# Mutations in a minibinder against beta-hydroxyacyl-ACP dehydratase

The target was beta-hydroxyacyl-ACP dehydratase from unclassified Candidatus Omnitrophota.

Target sequence: MAAFCFIDGVLELKKNESVTAFYALKGTEEFLEDHFKGFPIMPGVLVFEALKQAAVLLLADLEAKGRAFRLVEADDLKFGRFVKPENRLNIFARLLKKEGSRYFFEGRVDLAAETVRKALTAHFTLEGV

Starting binder: QLSERDYEVLAAYLGDSANEPEEAEAFFKKFLSLSPEEQRKKLERFRRYAELVVGNSDKFKVQ

Predicted complex (target, then binder):
């Protein structure tokens, strides 16, 4: 499976605190490829992956030298609106605490529009490997 | 025929339908209209996405 990159840019990074990034769906992504004719969506687990990648960007700003991170746990993961090919995602992650090599986050992904709509909220833990 | 585990994979793929019940129902309806072979192929693809994201985590819980 080819790796995905869901970060088109960083809108704001507050060192040791939070990051806001964005991802504009192109409409051509392989996961939008039509396994459900007439109903292309970005799978919810991939929306979470975008959030994880934003959190990794924040940790890369705090930790030196290309350290890798793994997902230890995701909890309270709640999805909202489906993400469709015309959507743009605003991706927010906030570092709640660090315990040893583990970093605890809250985050959300919103659909960028005149009326902001939630796609996902989560609490999750990353660990340096 | 879909197992209970297959429905759990679909639920994780779709996300929470509480905020979009009509769209979630439409999605399930389209999925159920597929042939068994097409259903199996899509479930395998969904499982691979889940494995990519959460494959070595200790816990992954969708509400």
């Amino acid at each position: 499976m080819a790796a995905f990159c869901f970060i088109d840019g960083v809108l704001e990074l507050k060192k040791n605190e939070s990051v806001t990034a964005f991802y504009a769906l192109k409409g051509t992504e392989e996961f939008l490829e039509d396994h459900f004719k007439g109903f292309p969506i970005m799978p919810g687990v991939l929306v979470f992956e975008a959030l994880k990648q934003a959190a990794v960007l924040l940790l890369a700003d705090l930790e030196a030298k290309g350290r890798a991170f793994r997902l230890v746990e995701a909890d309270d993961l709640k999805f909202g609106r489906f993400v469709k090919p015309e959507n743009r995602l605003n991706i927010f992650a906030r570092l709640l605490k660090k315990e040893g090599s583990r970093y605890f986050f809250e985050g959300r992904v919103d659909l960028a529009a005149e009326t902001v709509r939630k796609a996902l909220t989560a609490h999750f833990t990353l660990e340096g490997v | 025929q879909l197992s209970e585990r297959d429905y759990e994979v679909l639920a994780a793929y779709l996300g929470d339908s509480a905020n979009e019940p009509e769209e979630a129902e439409a999605f399930f309806k389209k999925f159920l209209s597929l042939s068994p072979e097409e259903q199996r192929k899509k479930l395998e693809r969904f499982r691979r996405y889940a494995e990519l994201v959460v494959g070595n985590s200790d816990k992954f819980k969708v509400q």

All structures and outcomes here were predicted by a model, and none was measured in an experiment.

## Glu23 to Leu and Val62 to Ile

Changing binder Glu23 to Leu and Val62 to Ile left predicted binding about the same. Leu23, in helix 2, still lay against target Phe39 and Phe82 but could not keep the salt bridge to Lys84. Near the C terminus, Ile62 retained target Phe79 and lost Leu77. The starting design remained the parent, the best design so far.

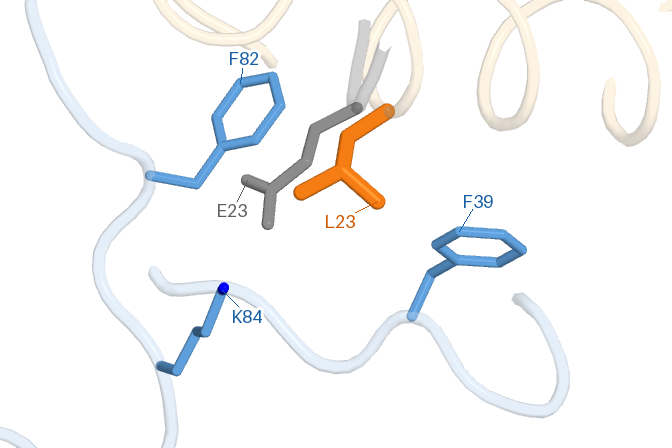
Binder Glu23 to Leu near target Phe39, Phe82 and Lys84, with the old side chain gray, the new one orange and target residues blue. The close-ups each come from a single predicted structure, whose polar contacts are dashed; the text counts only contacts that most of the models share.

## Ala12 to Val and Leu52 to Tyr

With Ala12 to Val and Leu52 to Tyr, the modelled interaction got stronger, and this mutant became the parent. In helix 3, Leu52 had rested on target Phe4. The larger tyrosine also reached target Met1, Ala3 and Glu49, and its hydroxyl hydrogen-bonded to the Phe4 backbone. Position 12 only grazed the target either way, so Tyr52 seemed the likelier cause, though it was not isolated.

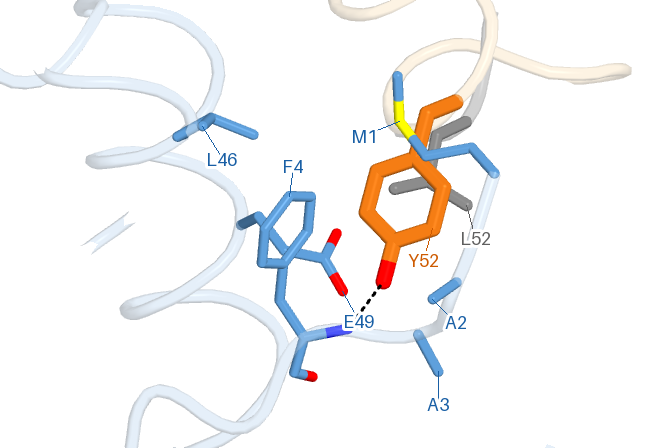
Binder Leu52 to Tyr near target Met1, Ala3, Phe4 and Glu49.

## Tyr52 to Trp

Tyr52 to Trp made no real difference to predicted affinity, so tyrosine stayed. Tryptophan covered the same patch plus target Leu46, but gave up the hydrogen bond to Phe4. The extra packing may have offset that loss.

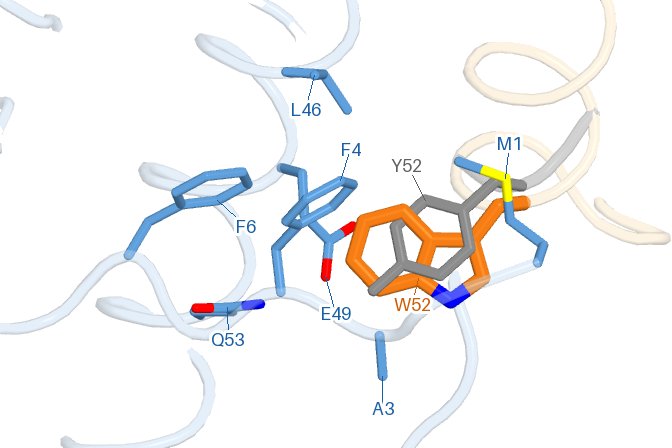
Binder Tyr52 to Trp among target Met1, Phe4, Leu46 and Glu49.

## Phe27 to Leu and Lys59 to Glu

Predicted binding was far weaker after Phe27 to Leu and Lys59 to Glu. Phe27, in helix 2, had nestled among target Phe36, Phe39 and Phe82, while Lys59, in the binder's strand, lay against target Glu73. The mutant could not be placed reliably, so lost aromatic packing and charge repulsion were only possible explanations.

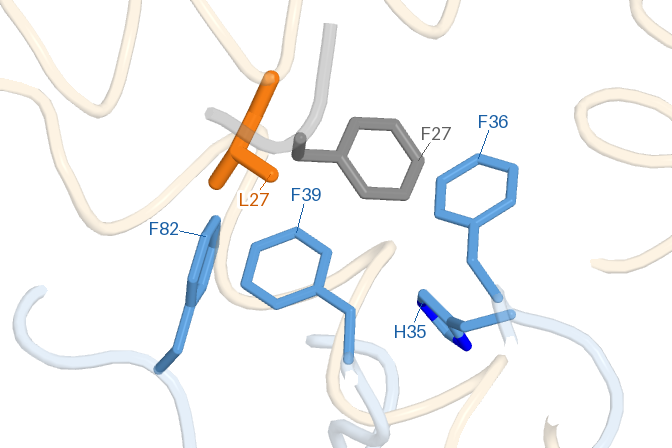
Binder Phe27 to Leu, overlaid on the parent's pose, near target Phe36, Phe39 and Phe82.

## Ala18 to Lys

Ala18 to Lys gave much higher predicted affinity and was carried forward. Neither side chain made a lasting target contact from this loop between helices 1 and 2. However, neighboring Ser17 gained packing against target Phe79 and hydrogen bonds to the Phe79 and Gly80 backbones. Lysine may have acted indirectly, by favoring a loop shape that presented the serine.

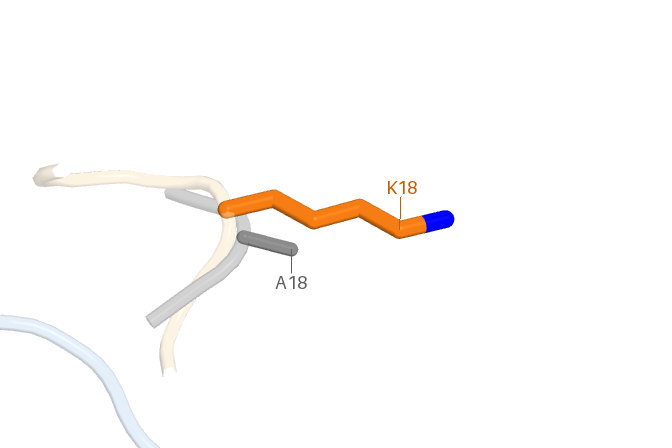
Binder Ala18 to Lys, with no target residue near enough to draw.

## Asn19 to Asp and Arg48 to Asp

Together, Asn19 to Asp and Arg48 to Asp made the modelled interaction far weaker. Both positions only brushed the target before and after, but binder Ser17 lost its hold on target Phe79. The added negative charge may have shifted the loop, or aspartate may have suited helix 3 poorly.

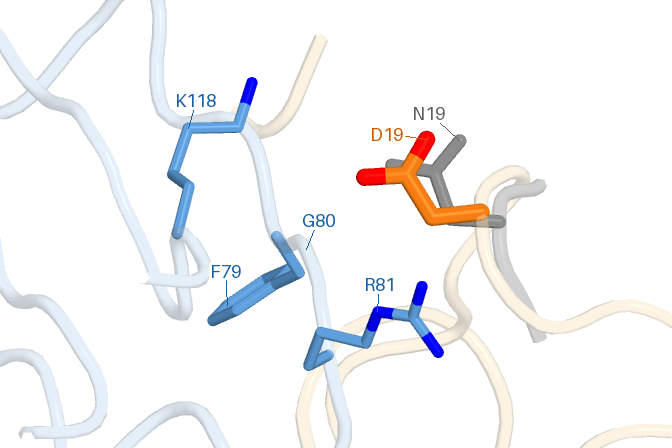
Binder Asn19 to Asp near target Phe79, Gly80, Arg81 and Lys118.

## Gly15 to Val and Arg45 to Lys

The mutant with Gly15 to Val and Arg45 to Lys had much lower predicted affinity. It yielded no dependable complex to inspect. In the parent, Arg45 in helix 3 formed a salt bridge with target Asp34. Lysine preserved that charge, so a branched valine restricting the loop at Gly15 was a plausible, unproven cause.

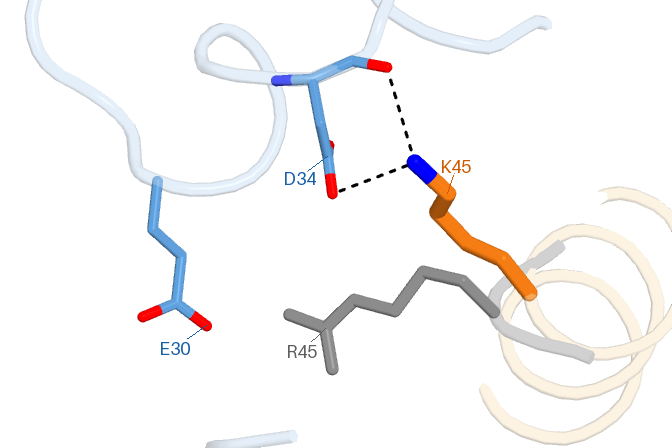
Binder Arg45 to Lys near target Glu30 and Asp34.

## Ala26 to Glu and Lys30 to Arg

Ala26 to Glu and Lys30 to Arg, both in helix 2, strengthened predicted binding and gave the next parent. Glu26 touched target Phe39, as alanine had. Arg30 kept lysine's contact with target Phe36, added Phe39 and hydrogen-bonded to the Lys37 backbone. Its flat guanidinium group probably suited this mix of rings and backbone, although the mutations were not separated.

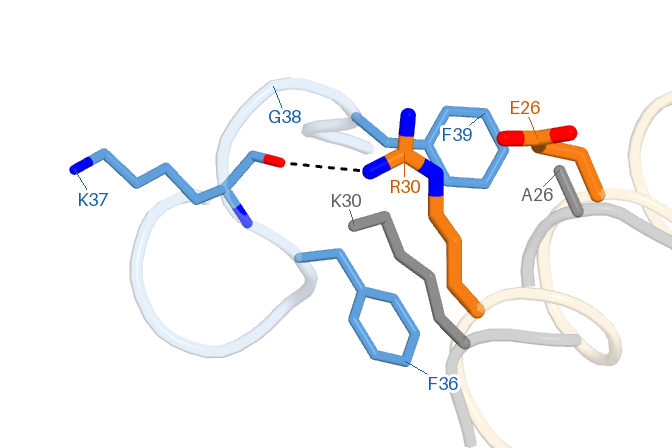
Binder Lys30 to Arg and Ala26 to Glu near target Phe36, Lys37 and Phe39.

## Arg48 to Ser and Tyr52 to Glu

After Arg48 to Ser and Tyr52 to Glu, predicted affinity was far lower. Position 48 lost only a glancing contact, whereas Glu52 kept just target Met1 from the tyrosine's whole patch. Losing the ring and putting an acid near target Glu49 probably both hurt.

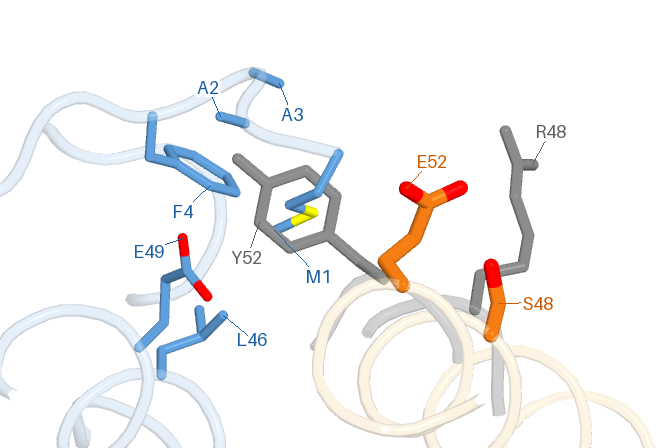
Binder Tyr52 to Glu and Arg48 to Ser near target Met1, Phe4 and Glu49.

## Tyr13 to Trp

The modelled interaction got weaker with Tyr13 to Trp, in helix 1. Tryptophan kept target His35 and Pro43 and added Asp34. Yet its backbone hydrogen bond to target Val45 passed to binder Val12, and the one from binder Leu14 to target Gly44 disappeared. The bulkier ring seemed to displace a closely fitted backbone.

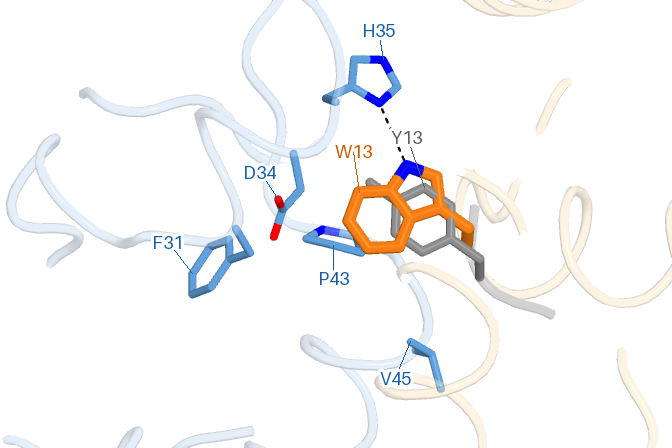
Binder Tyr13 to Trp among target Asp34, His35, Pro43 and Val45.

## Leu14 to Phe and Tyr52 to His

Combining Leu14 to Phe with Tyr52 to His left predicted binding much weaker. Phe14 met target Ile41 instead of Phe82 and lost its backbone bond to Gly44. His52 made no stable contact, suggesting that a small polar ring could not fill the tyrosine's site. Either loss could have been responsible.

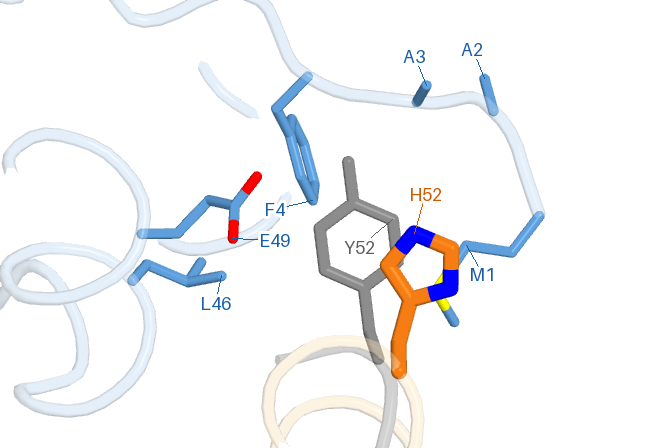
Binder Tyr52 to His near target Met1, Ala3, Phe4 and Glu49.

## Val12 to Trp and Lys61 to Tyr

Val12 to Trp and Lys61 to Tyr lowered predicted affinity sharply. In the strand, Tyr61 lost lysine's contact with the acidic target Asp75 and the backbone bond to Leu77. Trp12 traded packing on target Val45 for a backbone bond, while binder Tyr13 lost target His35. Bulky rings may have disturbed both sites.

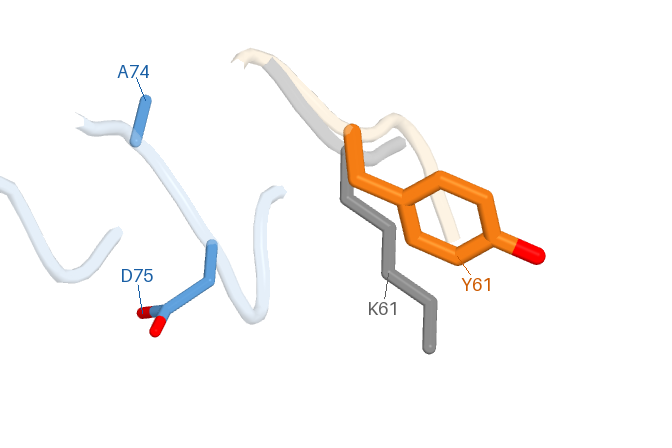
Binder Lys61 to Tyr beside target Ala74 and Asp75.

## Asp16 to Leu

On its own, Asp16 to Leu made predicted binding far weaker. The loop aspartate had only skimmed target Phe79. Leucine settled against target Phe82, while binder Leu14 lost its contact with that ring. The new hydrophobic contact may therefore have come at the cost of the loop's shape.

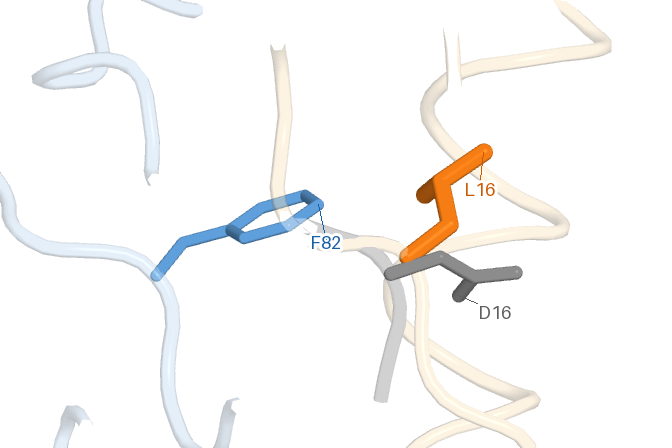
Binder Asp16 to Leu beside target Phe82.

## Asp16 to Asn and Ser17 to Pro

With Asp16 to Asn and Ser17 to Pro, the modelled interaction got much weaker. Neither new residue held on to the target. Proline lacked the hydroxyl that had bonded to the target Phe79 backbone, and its rigidity may have bent the loop, since binder Tyr13 also lost target His35.

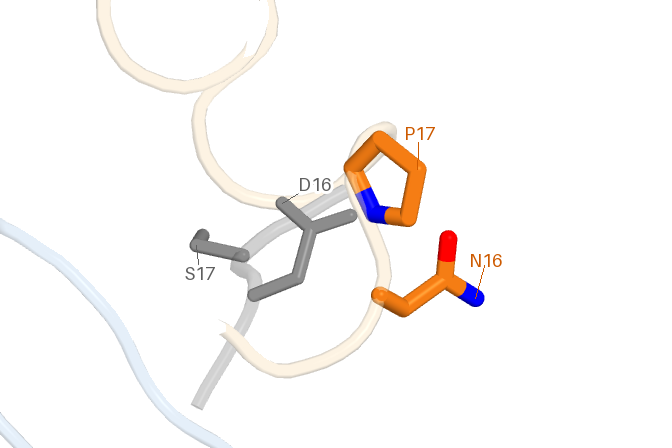
Binder Ser17 to Pro and Asp16 to Asn, with the parent overlaid on the mutant's pose and no target residue near enough to draw.

## Val53 to Ile and Lys61 to Met

Predicted affinity was far lower for Val53 to Ile with Lys61 to Met. In helix 3, Ile53 added target Leu46 to valine's contacts with Val45, Phe48 and Glu49. Adjacent Tyr52, however, lost packing against target Phe4 and Glu49, which suggested crowding. The uncharged Met61 kept its backbone bonds but lost target Asp75.

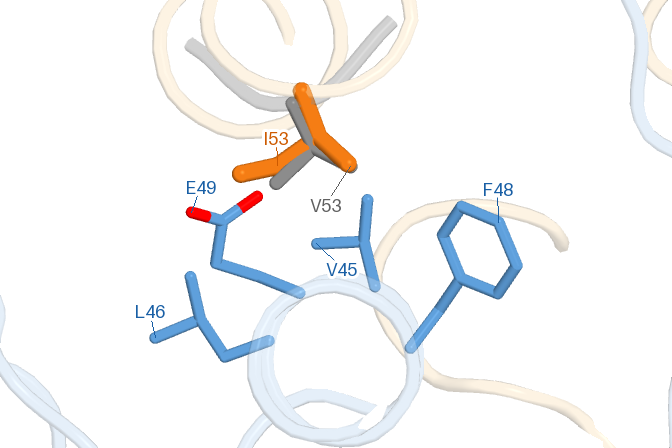
Binder Val53 to Ile among target Val45, Leu46, Phe48 and Glu49.

## Asn19 to Glu and Val62 to Ile

Asn19 to Glu and Val62 to Ile made predicted binding stronger, and both were kept. Asn19 had lacked a steady partner, whereas Glu19 lay against target Gly80 and formed a salt bridge with Lys118, which the shorter aspartate had only grazed earlier. Ile62 touched target Phe79 as valine had, so the salt bridge was the likelier, though untested, explanation.

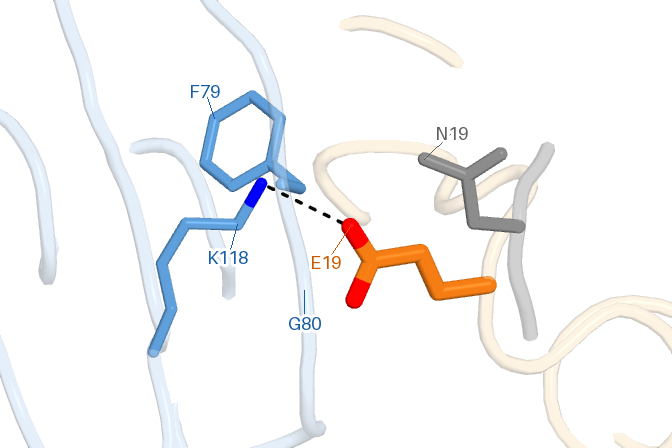
Binder Asn19 to Glu near target Phe79, Gly80 and Lys118.

## Ser17 to Pro and Glu23 to Leu

Pairing Ser17 to Pro with Glu23 to Leu greatly weakened the modelled interaction. Pro17 lost serine's packing and its hydrogen bonds to target Phe79 and Gly80, and Leu23 lost the salt bridge to target Lys84. Proline was the stronger suspect, because Leu23 had been tolerated in an earlier pair and both Pro17 mutants fared badly.

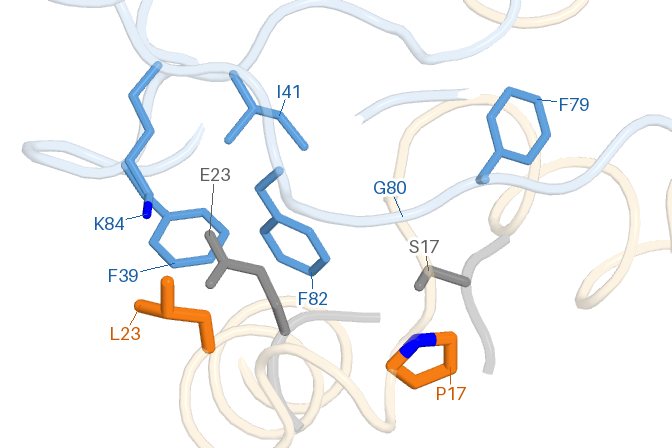
Binder Glu23 to Leu and Ser17 to Pro near target Phe39, Phe79, Gly80, Phe82 and Lys84.

## The final design and what the target wanted

The best design carried Ala12 to Val, Ala18 to Lys, Asn19 to Glu, Ala26 to Glu, Lys30 to Arg, Leu52 to Tyr and Val62 to Ile. Its predicted binding was far stronger than the starting binder's.

Final binder: QLSERDYEVLAVYLGDSKEEPEEAEEFFKRFLSLSPEEQRKKLERFRRYAEYVVGNSDKFKIQ

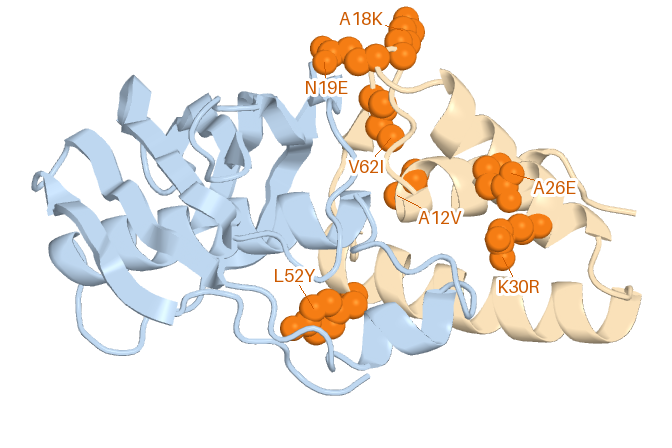
The final complex, with the target pale blue, the binder pale orange and side chains that differ from the start as orange spheres.

The predictions favored a large aromatic, Tyr or Trp, at binder position 52 against the target's N terminus, with a compact Val53 beside it. They favored binder Tyr13 and Leu14 fitted closely to the target backbone around Gly44, and binder Phe27 and Arg30 over the aromatic patch around target Phe36. In the binder's loop, the preferred set was Asp16, a hydrogen-bonding Ser17, Lys18 and an acid at 19 long enough to reach target Lys118. The binder's strand did best pairing with the target backbone while Lys59 and Lys61 faced target Glu73 and Asp75.

The predictions argued against binder Trp13 and Leu16 individually. From paired mutations, they also cast doubt on Val15, Pro17, Glu or His at 52, and much extra bulk at 12 or any at 14 and 53. Added contacts tended to help only when the existing ones survived.